Q: One arginine stands out at this site on the bacterial large ribosomal subunit protein uL22: it sits in a loop beside a helix and offers positive charge next to greasy neighbours. The binder is a nanobody. Here are the two chains.

Target, uL22 (possibly one domain of it): MPYPSTHRFARIAPRKARLVADMIRGLPVDEAMTALQFSPKRAAWYYKAVLKTAIANAEEADADLSRLFVQESRADEGPTMKRFQPKDRGRAHPIMKRSSHLHIVLDERN

Starting binder: QVQLQESGGGLVQAGGSLRLSCAASGSVSSDSVMGWYRQAPGKQREFVAISFLGIIVYAGSVKGRFTISRDNAKNTVYLQMNSLEPEDTAVYYCNVKQEGAEYWGQGTQVTVSA

Here is the predicted structure of the unmutated complex.
């Protein structure tokens, strides 16, 4: 039975998040957690939280944690906020702040 | 599009060594995830090792015996397999992940006899 978890509105661009999503896809959950712990990428912090939640949900459902692996990990594009960064006194410079919805699905390996 | 070509498989006695190679052609990013998976007869494909931006992860069953390495200039990933056991017998697949896409090689057979 799959065990999904989502973190909506993560303040990270989808392209940057997908680097980390790619890293953990297909790994057993213990190896995925280890890889996230050693990654300096900011997205790793978000994916650690999502993975921990998915593991907790699987544990509550009495899943065999030794057989859990990352079946799916992806980052969907979230809202983009237009922000104005001060550049010169009295004049703002527009910048785009991207966000992501981060997904993990765990499943048991047969 | 990425195309993968494995080589280096074969038959070896228990305790022996093999070195697998996987050359990637096409547009491969330096921040792609390159790795190895294996599938034994009657079993599901399982993770063996990955390399991503200097981060290396191994499956528990191969730690200390297998070593993954990567040559970004040649877009090639290697798997040095030492102290081989009959349980390592499988088809070994090269895998590349980048930008949400996933690419697989055709596999190379590794057979470890007692």

Which residues matter at the outset?

A: Numbering is sequential along each chain as shown, not an antibody scheme. The arginine is the target's R25. The side chain of the binder's K97, in CDR3, hydrogen-bonds to its backbone and packs against it and the target's D22. The binder's Y37 also hydrogen-bonds to R25's backbone. Nearby, the binder's F47, I50, F52 and V57 cover a mostly nonpolar strip of the target that includes L19, M23, L27 and A35. Both the structures and the verdicts here come from computation, not from a laboratory measurement, so real binding remains unknown.

Q: Trial 1 is L53E. L53 is in CDR2 and only grazes the target's K41. With respect to the target, is the variant predicted to bind more tightly than the starting design?

A: Yes, tighter binding is predicted, by a plain margin, and L53E becomes the running best. E53 forms a salt bridge with the target's K41, and the binder's F52 now packs against K41 too. The likely reason is charge: an acid suits a lysine better than leucine does.

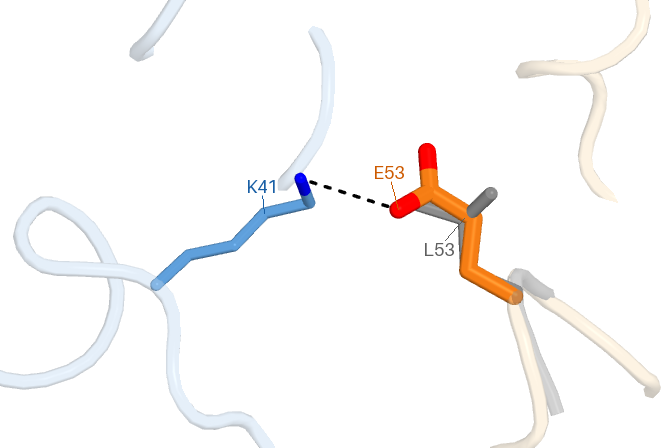
Close-up of L53E, with the old side chain gray, the new one orange and the target's K41 blue. Here and below, any dashes link polar atoms that lie close in one sampled model; only those that persist from model to model count as bonds in the text.

Q: Trial 2 is V57T, made on that running best. V57, in CDR2, packs against the target's E31 and A35. Is the variant predicted to be a stronger binder?

A: No, it is predicted to be much weaker, so V57 stays. The model no longer settles on a trustworthy placement for the complex, so there are no new contacts to read. Threonine is close to valine in size but more polar, which probably suits the contact with A35 less well.

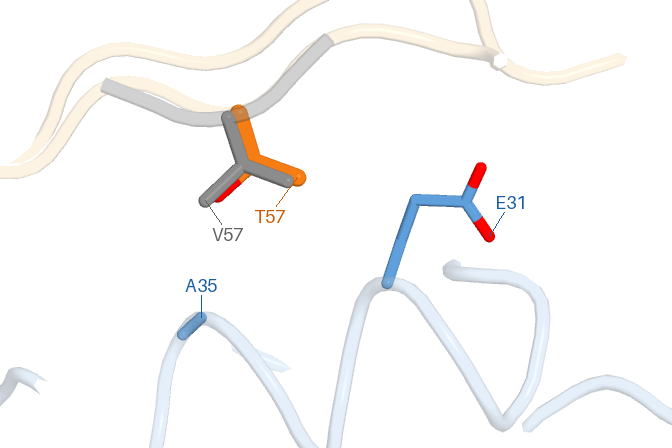
Close-up of V57T beside the target's E31 and A35.

Q: Trial 3 is G100Y. G100 is in CDR3, and its backbone hydrogen-bonds to the target's D22. Is the substitution expected to be tolerated without loss of affinity?

A: No, a large loss of affinity is predicted, and G100 is kept. The variant has no reliable modelled interface. Glycine has no side chain, so a plausible cause is that tyrosine's bulk does not fit here.

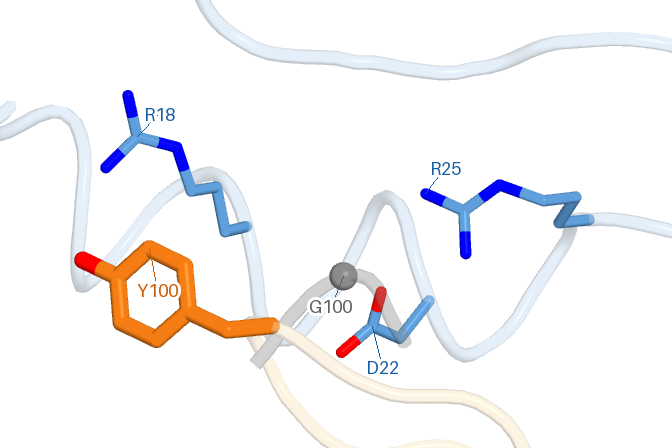
Close-up of G100Y, laid onto the earlier design's pose, near the target's R18, D22 and R25.

Q: Trial 4 is I50Y. I50, in CDR2, packs against the target's L27. If you can, please tell me: is the binder predicted to become less sticky toward the target?

A: Yes, far less sticky by prediction, and I50 remains. The binding pose becomes uncertain. Tyrosine is larger than isoleucine and carries a polar hydroxyl, so it is probably a poorer match for L27's surroundings.

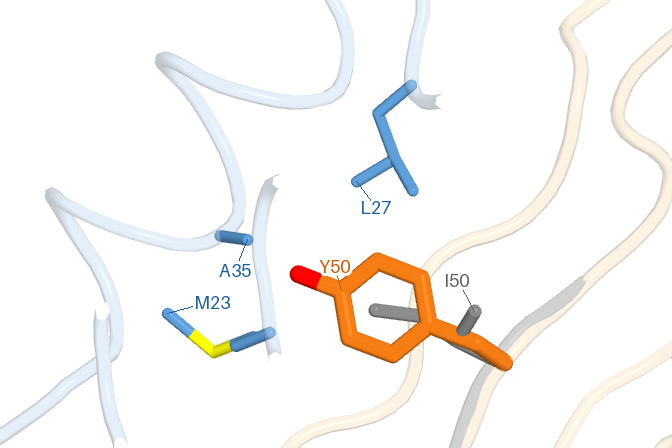
Close-up of I50Y, laid onto the earlier design's pose, near the target's M23, L27 and A35.

Q: Trial 5 is F52Y. F52, in CDR2, packs against the target's L19, M23 and K41. Is the substitution likely to hurt the interaction?

A: Yes, the model expects it to hurt badly, so F52 stays. No dependable arrangement of the two chains emerges. Tyrosine keeps the aromatic ring and adds a hydroxyl, so the added polarity beside L19 and M23 is the likeliest problem.

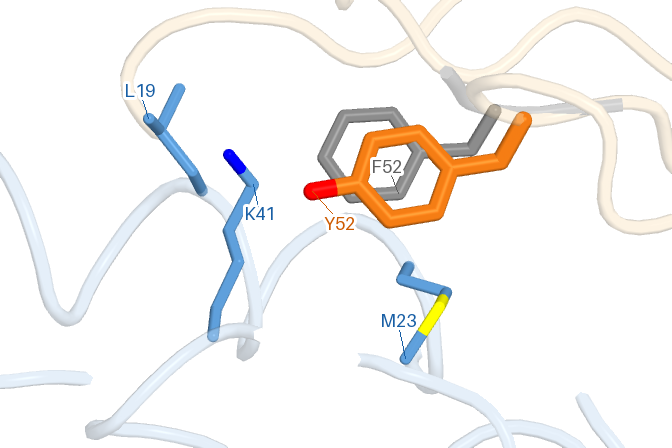
Close-up of F52Y beside the target's L19, M23 and K41.

Q: Trial 6 is K97R. K97 packs against the target's D22 and R25, and its side chain hydrogen-bonds to R25's backbone. Is the variant predicted to be worse at binding than the running best?

A: Yes, much worse, and K97 is retained. The predicted complex loses its confident pose. Arginine keeps the positive charge, so charge alone cannot account for lysine's role. The contacts do not show why arginine fails.

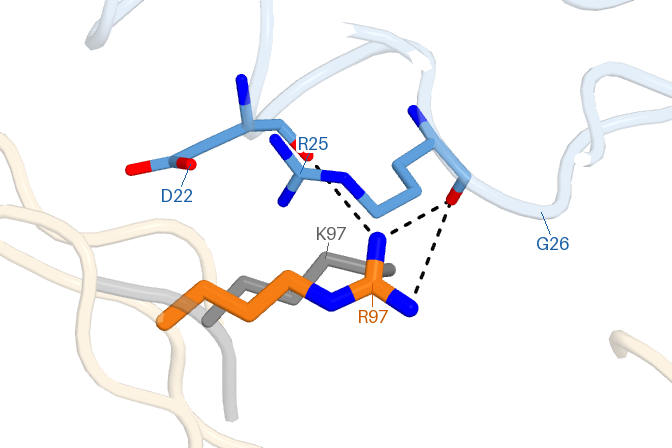
Close-up of K97R beside the target's D22, R25 and G26.

Q: Trial 7 returns to F52, still packed against the target's L19, M23 and K41, with F52M. With respect to the target, is this variant predicted to bind more tightly than the running best?

A: No, binding is predicted to be far weaker, and F52 holds its place. Again the model cannot place the binder with confidence. Methionine is nonpolar but lacks a ring, so greasiness alone seems insufficient. Together with F52Y, this suggests a need for a ring without a hydroxyl.

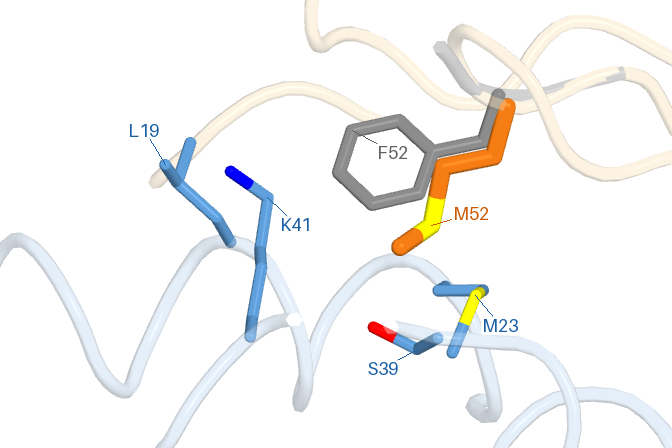
Close-up of F52M, laid onto the earlier design's pose, near the target's L19, M23, S39 and K41.

Q: Trial 8 is V57W, at the position that packs against the target's E31 and A35. Is this variant predicted to be a stronger binder than the running best?

A: No, much weaker by prediction, so valine stays. The interface cannot be modelled reliably. Tryptophan is nonpolar enough but far larger than valine, and its size is the probable obstacle.

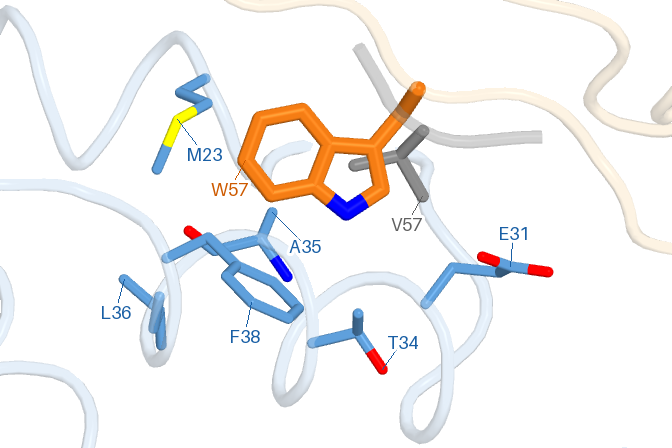
Close-up of V57W beside the target's M23, E31, T34, A35, L36 and F38.

Q: Trial 9 is V57P, with the same contacts to E31 and A35 at stake. Is it expected to be tolerated without loss of affinity?

A: No, affinity is predicted to drop sharply, and V57 is kept once more. The pose is again unreliable. Proline is nonpolar and not large, but it restricts the backbone, which may disturb this part of CDR2.

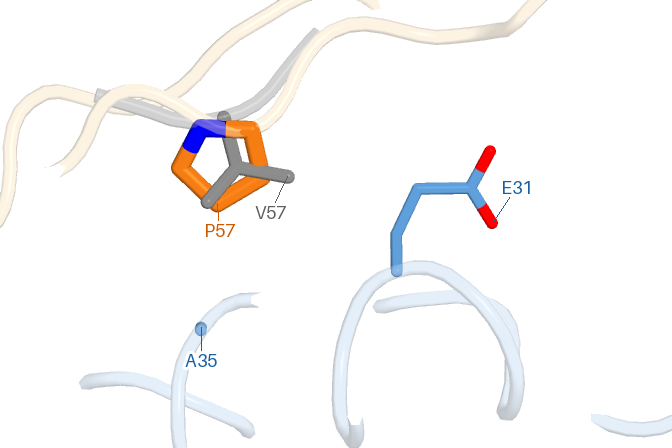
Close-up of V57P, laid onto the earlier design's pose, near the target's E31 and A35.

Q: Trial 10 is G100Q, where the glycine's backbone hydrogen-bonds to the target's D22. If you can, please tell me: does the model make the binder less sticky toward the target?

A: Yes, much less sticky, so G100 stays. No credible interface is predicted. Glutamine is polar and has no ring, unlike tyrosine, yet both fail. What they share is a sizeable side chain where glycine has none.

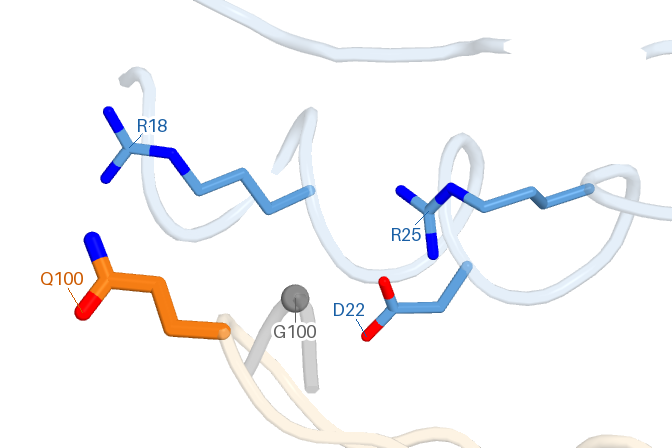
Close-up of G100Q, laid onto the earlier design's pose, near the target's R18, D22 and R25.

Q: Trial 11 is I50L, a swap between isomers at the residue packed against the target's L27. Is it likely to hurt the interaction?

A: Yes, it is predicted to hurt, plainly but less severely than I50Y, and I50 is retained. L50 still packs against L27, but the binder's I55 loses its contact with the target's M23. Leucine has the same size and polarity as isoleucine, so its different branching probably matters.

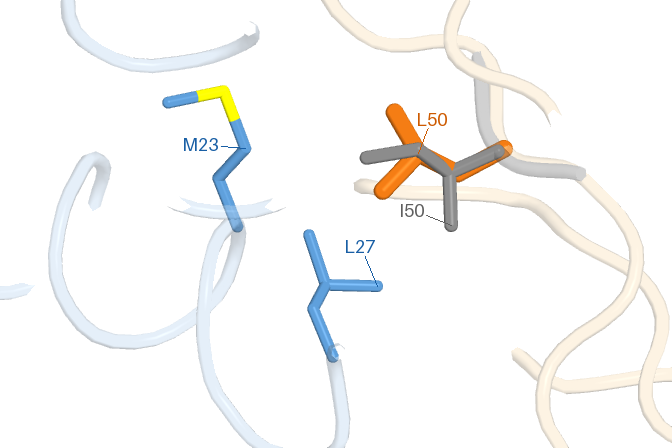
Close-up of I50L beside the target's M23 and L27.

Q: Trial 12 is K97D, at the lysine that contacts the target's D22 and R25 and hydrogen-bonds to R25's backbone. Is the variant predicted to be worse at binding than the running best?

A: Yes, far worse, so the lysine stays. The modelled complex is not trustworthy. Aspartate is shorter and reverses the charge, and would probably be repelled by the target's D22.

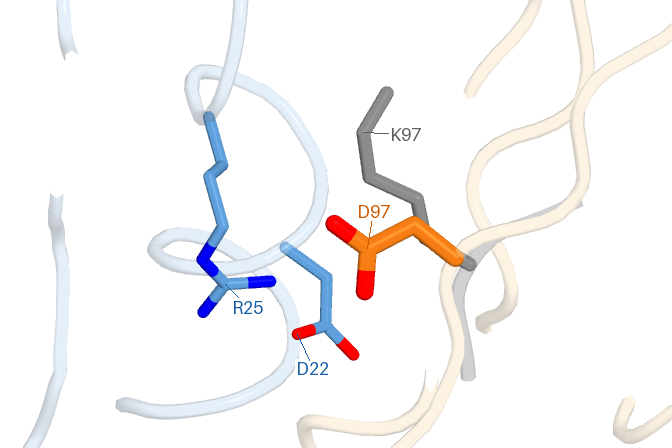
Close-up of K97D, laid onto the earlier design's pose, near the target's D22 and R25.

Q: Trial 13 is D31E. The binder's D31, in CDR1, packs against the target's L19. With respect to the target, is the variant predicted to bind more tightly than the running best?

A: Yes, plainly tighter in the model, so D31E joins L53E in the running best. The binder's E31 keeps the contact with L19 and adds a salt bridge to the target's R15. The charge is unchanged, so the extra length probably helps the acid reach R15.

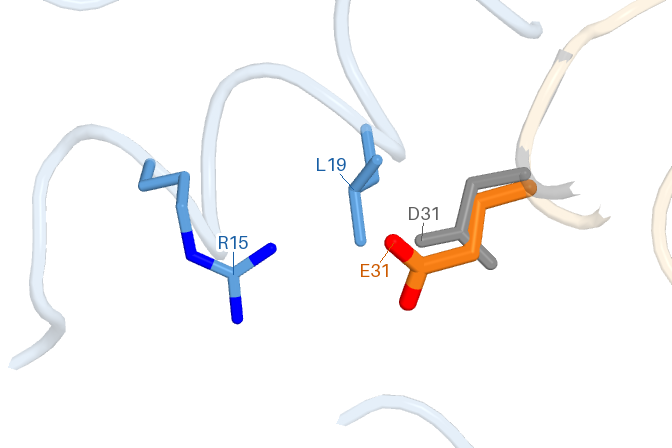
Close-up of D31E beside the target's R15 and L19.

Q: Trial 14 is E31W, at that same binder position, which now contacts the target's R15 and L19. Is the variant predicted to be a stronger binder than the running best?

A: No, plainly weaker by prediction, and the binder's E31 stays. W31 loses the salt bridge and has only a marginal contact with L19. Tryptophan has no negative charge to offer R15, which is the likely cost.

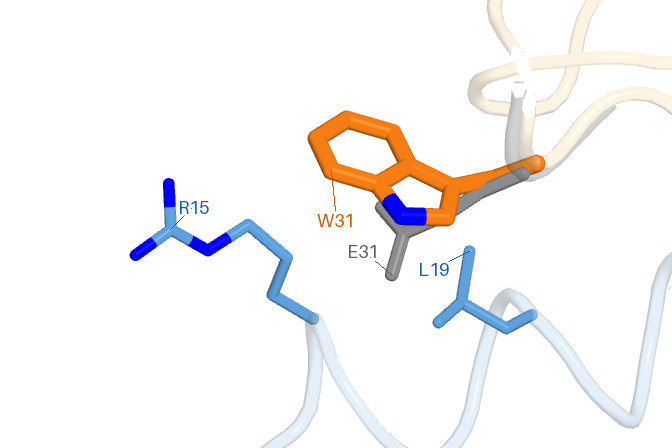
Close-up of E31W beside the target's R15 and L19.

Q: Trial 15 is E102D. E102, in CDR3, comes only marginally near the target's R25. Is the substitution expected to be tolerated without loss of affinity?

A: Yes, and predicted affinity plainly improves, so E102D is carried forward with L53E and D31E. D102 forms a salt bridge with R25. Elsewhere, the binder's E46 gains one with the target's R109, while R45 loses its backbone hydrogen bond to R109. The shorter acid may simply fit better beside R25, though the shift around R109 could contribute.

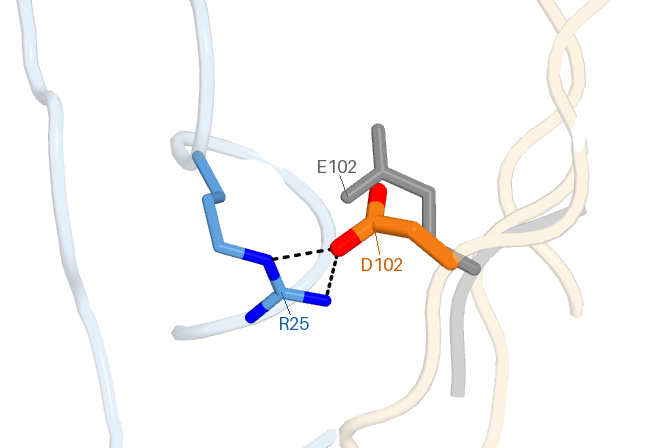
Close-up of E102D beside the target's R25.

Q: Trial 16 is K97Y, with the lysine's contacts to the target's D22 and R25 at stake. If you can, please tell me: is the binder predicted to become less sticky?

A: Yes, far less, and K97 is kept. The model offers no firm pose. Tyrosine can pack and hydrogen-bond but lacks lysine's positive charge, which probably matters beside D22.

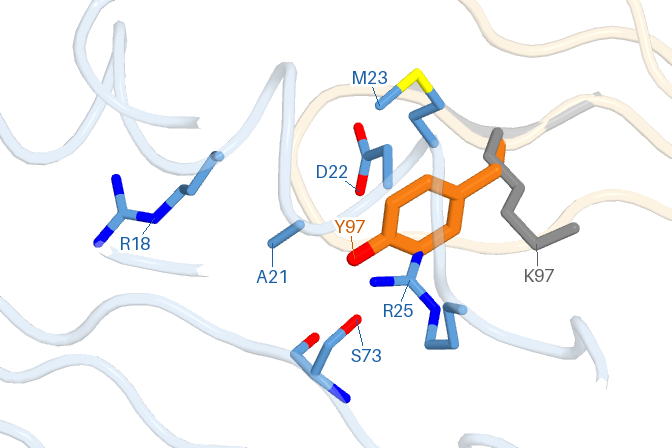
Close-up of K97Y, laid onto the earlier design's pose, near the target's R18, A21, D22, M23, R25 and S73.

Q: Trial 17 is K97N, at the same lysine with the same contacts. Is it likely to hurt the interaction with the target?

A: Yes, severe harm is predicted, so K97 stays. The interface is again unresolved. Asparagine is polar but shorter and uncharged, so it probably cannot replace lysine's reach or its charge beside D22.

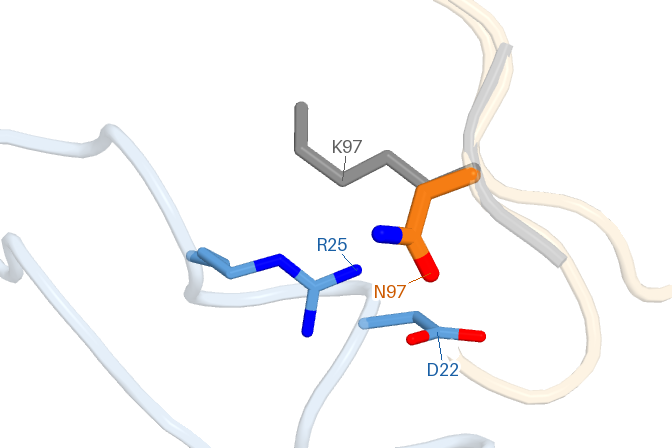
Close-up of K97N, laid onto the earlier design's pose, near the target's D22 and R25.

Q: Which design is the overall best?

A: It is the one carrying L53E, D31E and E102D, predicted to be far better than the starting design, with a confident modelled interface.

Final binder: QVQLQESGGGLVQAGGSLRLSCAASGSVSSESVMGWYRQAPGKQREFVAISFEGIIVYAGSVKGRFTISRDNAKNTVYLQMNSLEPEDTAVYYCNVKQEGADYWGQGTQVTVSA

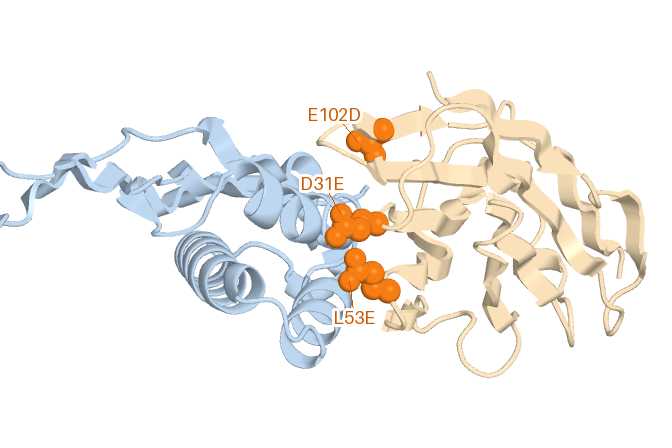
The whole final complex, with the target pale blue, the binder pale orange, and the side chains that differ from the start as orange spheres.

Q: What does this target want from a binder?

A: The predictions favor a nonpolar core with acids placed around it. In the core, position 52 favors phenylalanine over tyrosine or methionine, position 50 favors isoleucine over leucine or tyrosine, and position 57 favors valine over threonine, tryptophan or proline. Avoid added polarity or bulk there, and do not assume that a similar side chain is a safe swap.

In CDR3, keep lysine at 97, since arginine, aspartate, tyrosine and asparagine all fare far worse, and keep glycine at 100, where both larger side chains tried do too.

Around the core, match the target's basic residues with acids of suitable length: glutamate at 53 for K41, and aspartate at 102 for R25. Glutamate at 31 is favored over aspartate and tryptophan, but its salt bridge with R15 is absent from the final model's contacts, so that explanation is less certain. The benefit at 102 also coincides with changes around R109, so the new salt bridge with R25 may not be the whole story.